A methionine sat in a loop just beyond a short strand, its backbone available for hydrogen bonding. That loop, the strand and the neighbouring helices formed our site on salarin, a cysteine proteinase inhibitor from Channa argus. The binder was a nanobody of 124 residues. Every structure and binding effect you will hear about came from a prediction model, not from a laboratory experiment.

The target sequence was: MEDSDLGNLDEASLDAQWEQWKITYKKKYNSPKEEAERRAIWEESMRRIVAHNKEAALGKHTFTMGMNHLGDLRPEEVCCGGLCVPKDGKRPSHPK

The starting nanobody was: QVQLVESGGGLVQPGGSLRLSCAASGFTISLYTMAWFRQAPGKEREGVSWLFSPFGDTTYVDSVKDRFTISRHNANNTVYLQMNMLKPEDTAIYYCAAIDFLTVLRPGGEIDYWGQGTQVTVSS

In silico complex, binder last:
């Protein structure tokens, strides 16, 4: 039997999500090096979204999160939940 | 034309096992979070297990943890629920569900696609 019901993750799933996301938001990068950096930021964003949605599935939140067009941006400018709402986070009153 | 078709339900004795299948067409399951829900007679539909795309994290409600295992086989575009040590309280219609991660913020529990359901009955 080709791959089974053992819960195997297709490592291509992450790559497929990345390619679809780039198509969806018309992302273009100037070099493979830049793309690799943006992919890494996007992966970190995706991990946070998944962590939130696991909690939401168990009833800890009333909403789920999705990846938006800001997923390849560094988190310094991005508000919680992928919304770009200005915060007082520009002051050095970290953490976050 | 998106479709989720569950199969594998049936009658089983307490302590027994069943494996549910959910064959998907019209979309690629690896791009979605896949889930199983169940609805017992007279009760609201409740989530049971989730397989989160793209990292493959799984989550289970406490009542089925360590007894149920969600999995997928991408080549067949199929999601499975292995149910072991079944109890009478697991009796329900089981539904396959898909959630699109590309959607920005939405109310918790919203599902993009549902299957028709398959009946699981656990009784002596």
């Amino acid at each position: 039997m080709e791959d089974s019901d053992l819960g195997n993750l297709d490592e291509a799933s992450l790559d497929a999500q990345w390619e679809q996301w780039k198509i969806t938001y018309k992302k273009k990068y100037n070099s493979p090096k830049e793309e690799a950096e943006r992919r890494a930021i996007w992966e970190e964003s995706m991990r946070r979204i998944v962590a939130h949605n696991k909690e939401a599935a168990l009833g800890k939140h009333t909403f789920t999160m999705g990846m938006n067009h800001l997923g390849d941006l560094r988190p310094e400018e991005v508000c919680c939940g992928g919304l770009c709402v200005p915060k007082d986070g520009k002051r050095p009153s970290h953490p976050k | 034309q998106v479709q989720l078709v569950e199969s594998g339900g049936g009658l089983v004795q307490p302590g027994g096992s069943l494996r549910l299948s959910c064959a998907a067409s019209g979309f690629t399951i690896s791009l979605y979070t896949m889930a199983w829900f169940r609805q017992a007679p007279g009760k609201e539909r409740e989530g049971v297990s989730w397989l989160f795309s793209p990292f493959g994290d799984t989550t289970y409600v406490d009542s089925v943890k360590d007894r149920f295992t969600i999995s997928r086989h991408n080549a067949n575009n199929t999601v499975y629920l292995q149910m072991n040590m079944l109890k009478p309280e697991d009796t329900a219609i089981y539904y396959c569900a898909a959630i699109d991660f590309l959607t920005v913020l939405r109310p918790g529990g919203e599902i993009d696609y549902w299957g028709q359901g398959t009946q699981v009955t656990v009784s002596s």

Numbering ran sequentially along each chain, with no antibody scheme. At the outset, the binder's CDR1 lay against target S13, A16 and Q17, its CDR2 covered the helix from M46 to L58, and its CDR3 followed the target backbone from T62 to that methionine, M67. Each design was made from, and compared with, the best so far, which I will call the parent.

The first design changed T to N at position 58, in CDR2, and was predicted to be an inferior binder. The threonine had made no steady target contact, yet with asparagine the nanobody could not be placed reliably. Lost contacts did not explain this.

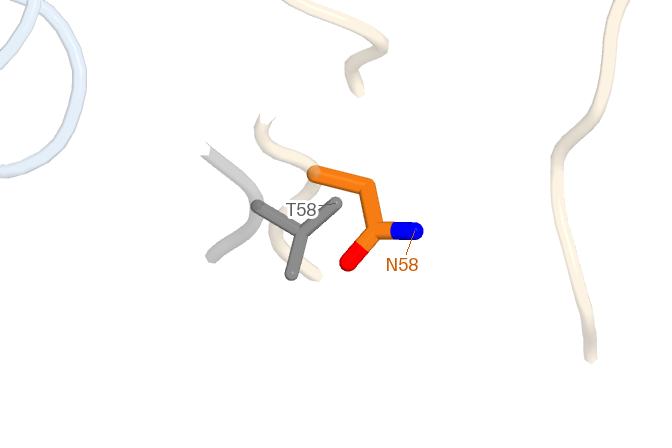
T to N at binder position 58, with the old side chain gray and the new one orange; target residues, blue when shown, were too distant to draw. Only one of the repeated predictions is pictured each time, with dashes for its possible hydrogen bonds; the text counts only contacts that most of the models share.

Introducing two CDR3 mutations, T to G at position 103 and G to A at position 108, increased the predicted affinity. Position 103 switched its backbone hydrogen bond from target G66 to M67. Position 108 kept its backbone bond to target T62 and added packing against T62 and F63, while binder P107 also reached F63. Glycine's flexibility and alanine's methyl group could each have helped, so the credit belonged to the pair. This design became the parent.

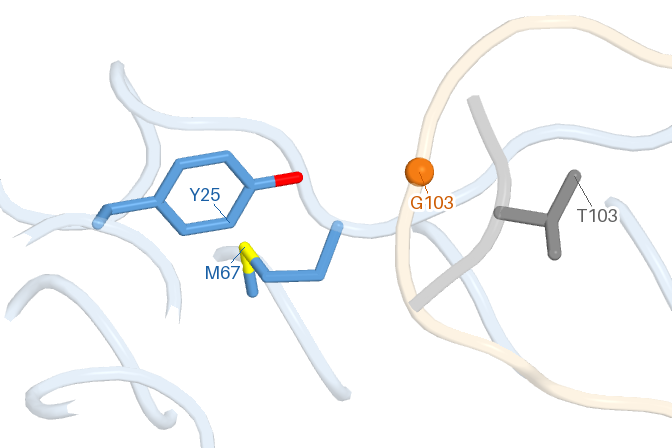
T to G at binder position 103, beside target Y25 and M67.

With L to G at position 31, in CDR1, the binder appeared in the model to bind less tightly. The leucine had rested on target A16 and Q17, with a backbone hydrogen bond to Q17. Glycine left the binding mode uncertain, probably because it offered no side chain to cover that helix and loosened the loop.

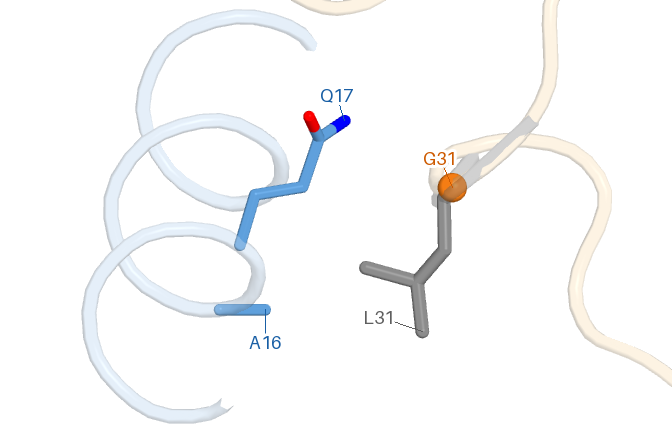
L to G at binder position 31, with target A16 and Q17.

With L to P at position 51 installed, the design was computed to be a far inferior binder. This CDR2 leucine had no lasting contact with the target, but proline yielded no trustworthy complex. It may have distorted the backbone between binder W50 and F52, which both met the target.

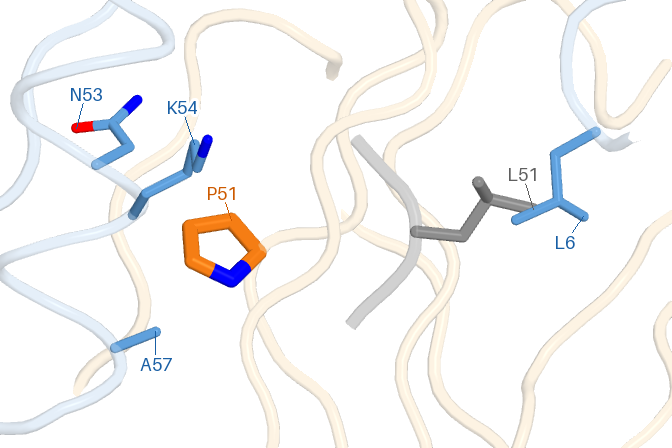
L to P at binder position 51, overlaid on the parent's pose, with target L6, N53, K54 and A57.

Introducing P to A at position 54, also in CDR2, raised the modelled affinity. Proline had touched target S13, L14, Q17 and M46, whereas alanine touched only M46. However, the backbones of binder S30 and S53 gained hydrogen bonds to target Q17, S30 giving up its bond to S13, and binder L102 reached target T24. Removing the rigid ring perhaps let the loop settle differently. The alanine was carried forward.

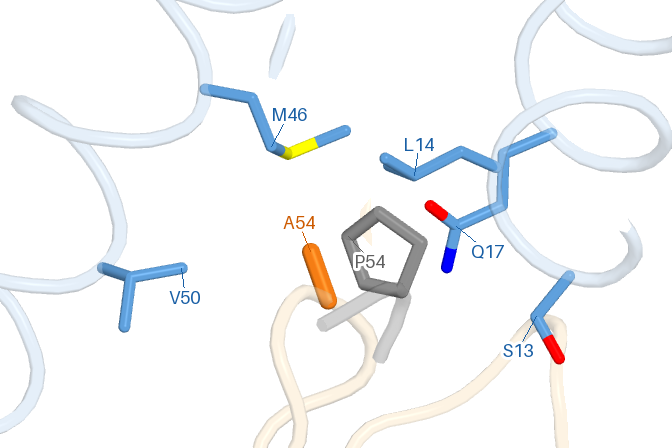
P to A at binder position 54, among target S13, L14, Q17, M46 and V50.

With T to S at position 58, the binder was expected to bind less tightly. Both residues merely grazed target K54, and added contacts with target S13 elsewhere did not explain the decline. Since serine and asparagine both lack threonine's beta branch, I suspected that the branch supported the binder's own strand.

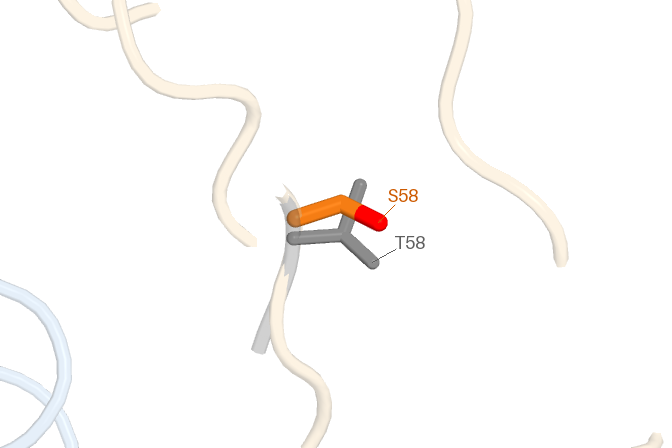
T to S at binder position 58, with no target residue near enough to draw.

Carrying both F to Y at position 52 and T to F at position 59, the next design was predicted to be much inferior. In the parent's CDR2, F52 had lain across target V50, N53 and K54, while T59 had brushed K54, A57 and L58. No dependable arrangement emerged afterwards. Either the added hydroxyl or the new ring might have crowded the helix.

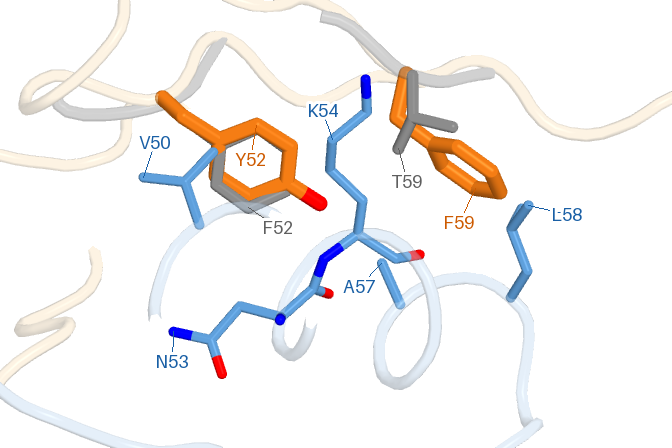
F to Y at binder position 52 and T to F at position 59, overlaid on the parent's pose, with target V50, N53, K54, A57 and L58.

Introducing T to S at position 28, in CDR1, increased the computed affinity. Neither residue held a steady target contact, but nearby, binder S30 gained packing against target S13, and binder L31 against target Q20. The effect was presumably indirect, through the shape of the loop. This became the new parent.

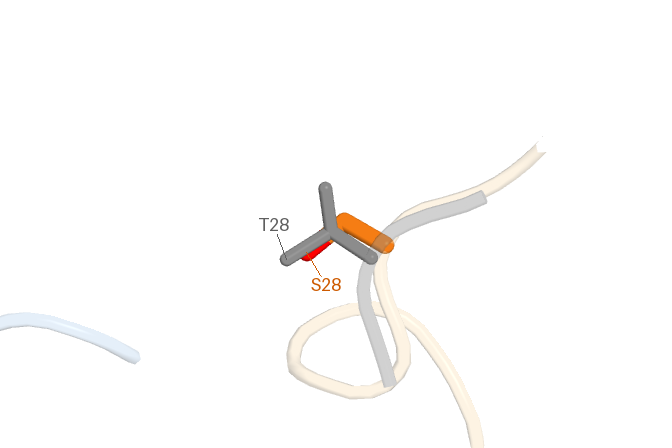
T to S at binder position 28, with no target residue within drawing range.

With A to P at position 108, the modelled binder held on far less tightly. Proline still touched target T62 but lost the backbone hydrogen bond to it, and neither it nor binder P107 remained against target F63. Proline has no amide hydrogen to donate, which likely broke the pairing at this end of CDR3.

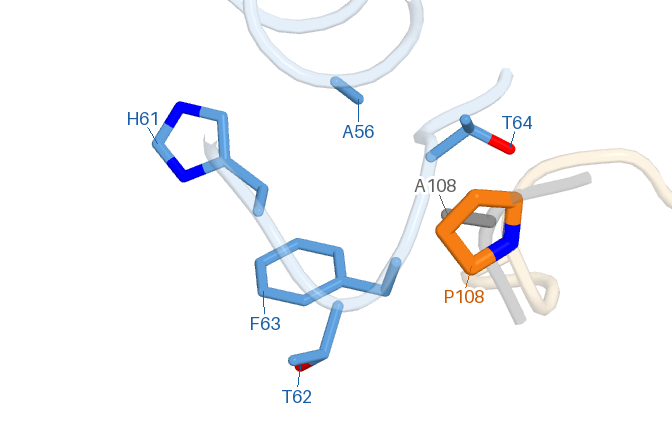
A to P at binder position 108, with target A56, H61, T62, F63 and T64.

With T to N at position 33 installed, the design was predicted to be a superior binder. This CDR1 position made no consistent target contact before or after. Elsewhere, binder S53 and A54 gained backbone bonds to target S13, and A54 to L14 as well, while binder S30 and P107 lost their packing on target S13 and F63, respectively. Asparagine may have repositioned CDR2 from within the nanobody. It joined the parent.

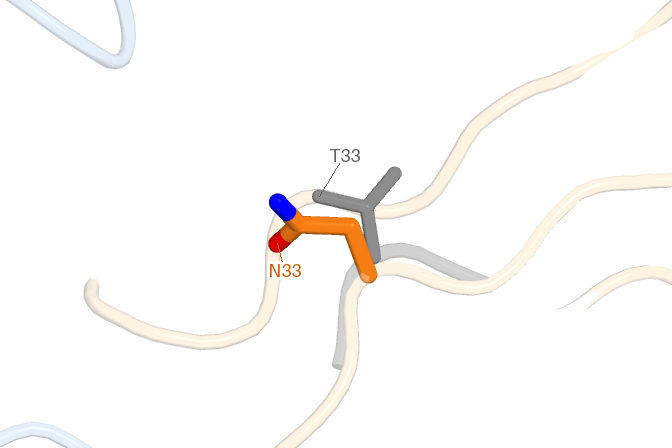
T to N at binder position 33, with no target residue close enough to show.

Introducing G to I at position 103 decreased the predicted affinity. Glycine had bonded to the backbones of target M67 and N68; isoleucine bonded to G66, as the original threonine had. Binder V104 gained contacts, but binder S53 and A54 lost their bonds to target S13, and framework R72 its bond to target E11. A beta-branched residue here seemed to impose a different backbone pairing.

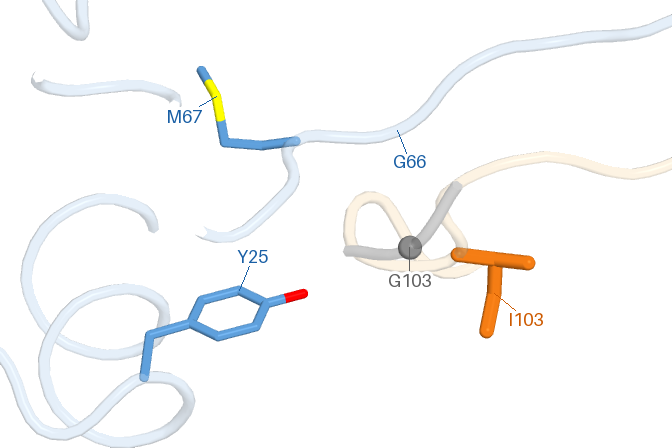
G to I at binder position 103, near target Y25, G66 and M67.

With W to N at position 50, in CDR2, the binder was computed to bind much more weakly. Tryptophan had leaned on target A57, and without it the complex was poorly defined. A small polar residue probably could not replace that broad ring, either against the helix or within the nanobody.

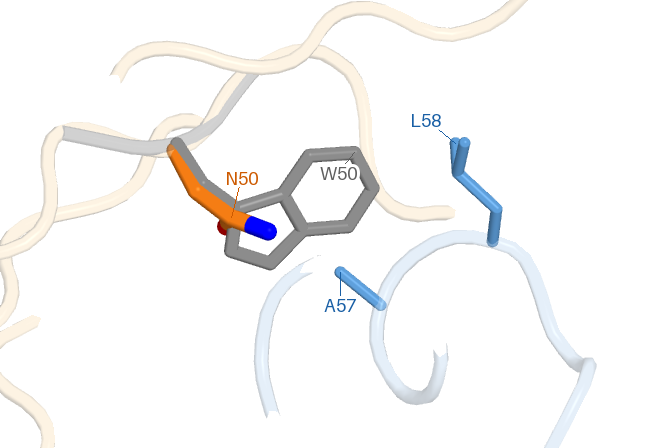
W to N at binder position 50, overlaid on the parent's pose, with target A57 and L58.

With F to M at position 101, in CDR3, the design was expected to be an inferior binder. Phenylalanine had nestled among target Q17, W21, M46 and M67. Methionine kept the backbone bond to M67 but packed only against Q17 and M46, and CDR2 lost its backbone bonds to target S13 and L14. A flexible chain apparently filled this pocket less well than a flat ring.

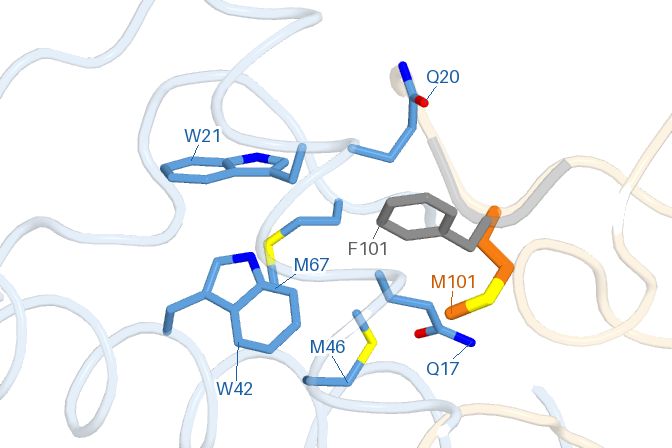
F to M at binder position 101, among target Q17, Q20, W21, W42, M46 and M67.

Introducing T to R at position 59 sharply decreased the modelled affinity. Threonine had sat against target L58, whereas arginine left no convincing placement. Its bulk, or its positive charge near target K54, may have been responsible. Bulk would also fit the earlier design with phenylalanine here, although that one carried another mutation.

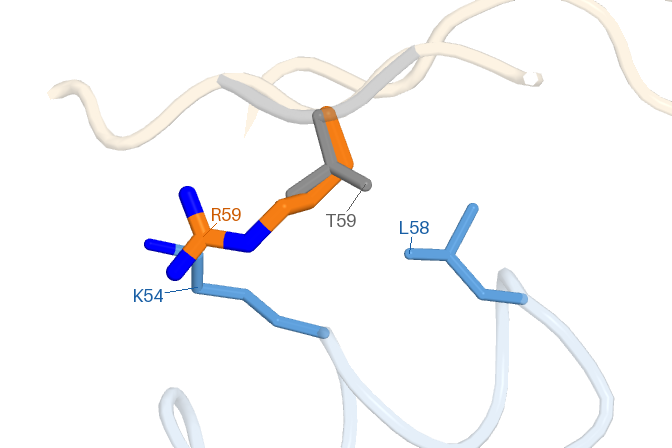
T to R at binder position 59, overlaid on the parent's pose, with target K54 and L58.

With S to Q at position 30 and F to Q at position 52, the binder was predicted to bind far less tightly. The backbone of binder S30 had bonded to target Q17, and binder F52 had covered target V50, N53 and K54. The new complex was too uncertain to read. Losing the ring was a plausible cause, but position 52 was never changed alone.

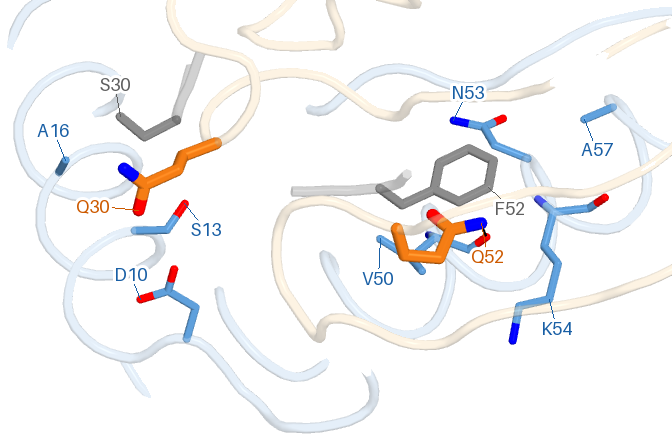
F to Q at binder position 52 and S to Q at position 30, with target D10, S13, A16, V50, N53, K54 and A57.

With G to R at position 56 installed, the design was computed to be a roughly equivalent binder. This CDR2 glycine had made no regular contact. Arginine reached target D10 and E11, though without a salt bridge, and binder T59 slipped off target L58. Gain and loss perhaps cancelled, and the parent stayed.

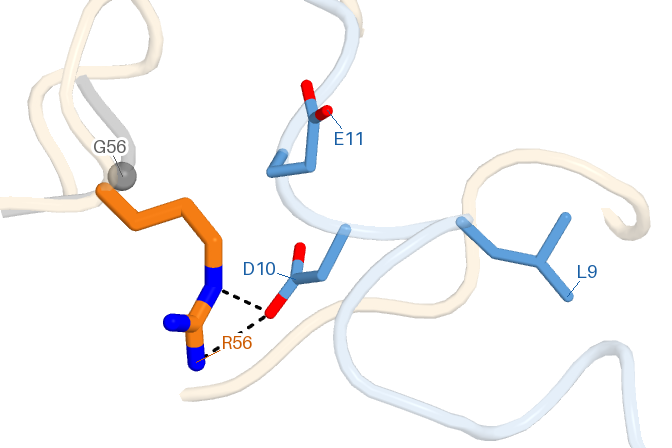
G to R at binder position 56, beside target L9, D10 and E11.

Introducing F to L at position 101 greatly decreased the predicted affinity. Leucine retained the backbone bond to target M67 and the contact with Q17, but no longer packed against W21, M46 or M67. Binder L102 also lost target W21, although binder P107 regained target F63. As with methionine, being hydrophobic did not seem sufficient without the ring's reach and shape.

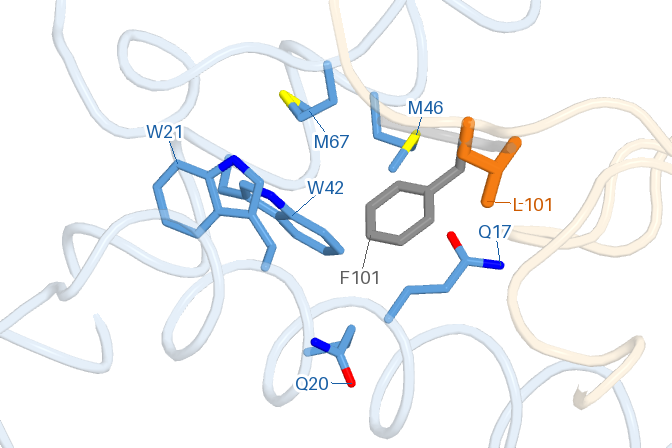
F to L at binder position 101, among target Q17, Q20, W21, W42, M46 and M67.

The best design therefore combined T to S at position 28, T to N at position 33, P to A at position 54, T to G at position 103 and G to A at position 108. It was predicted to bind far better than the starting nanobody, with a confidently modelled interface.

Its sequence was: QVQLVESGGGLVQPGGSLRLSCAASGFSISLYNMAWFRQAPGKEREGVSWLFSAFGDTTYVDSVKDRFTISRHNANNTVYLQMNMLKPEDTAIYYCAAIDFLGVLRPAGEIDYWGQGTQVTVSS

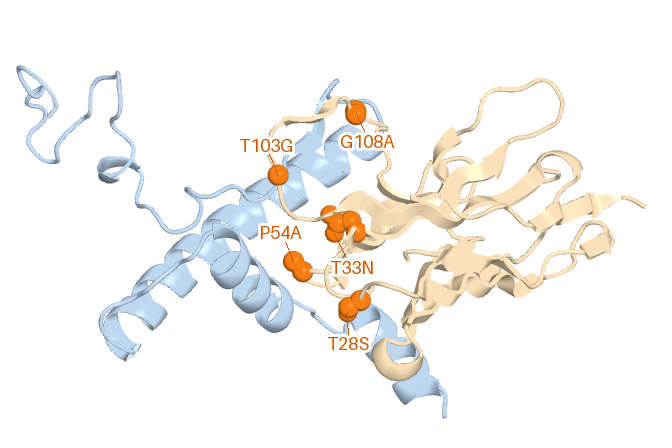
The whole final complex, with the target pale blue, the binder pale orange and the side chains that differed from the start as orange spheres.

So what did salarin want from a binder? In CDR3, the predictions favored an aromatic F101 among target W21, M46 and M67, and a backbone free to pair with the target from T62 to N68, with glycine at 103 and alanine at 108. Along the helix from M46 to L58, they favored a binder face of aromatic W50, F52 and F55, small A54 and compact T59, with D57 forming a salt bridge to target K54, although F55 and D57 were never varied. In CDR1, they favored hydrophobic L31 against target A16, Q17 and Q20, with S28 and N33 apparently helping indirectly.

The predictions argued against proline at binder positions 51, 54 and 108, against stripping the large side chains from 31 and 50, and against aliphatic replacements at 101, isoleucine at 103 or arginine at 59. They also favored keeping L51 and T58, which mattered even though they hardly met the target.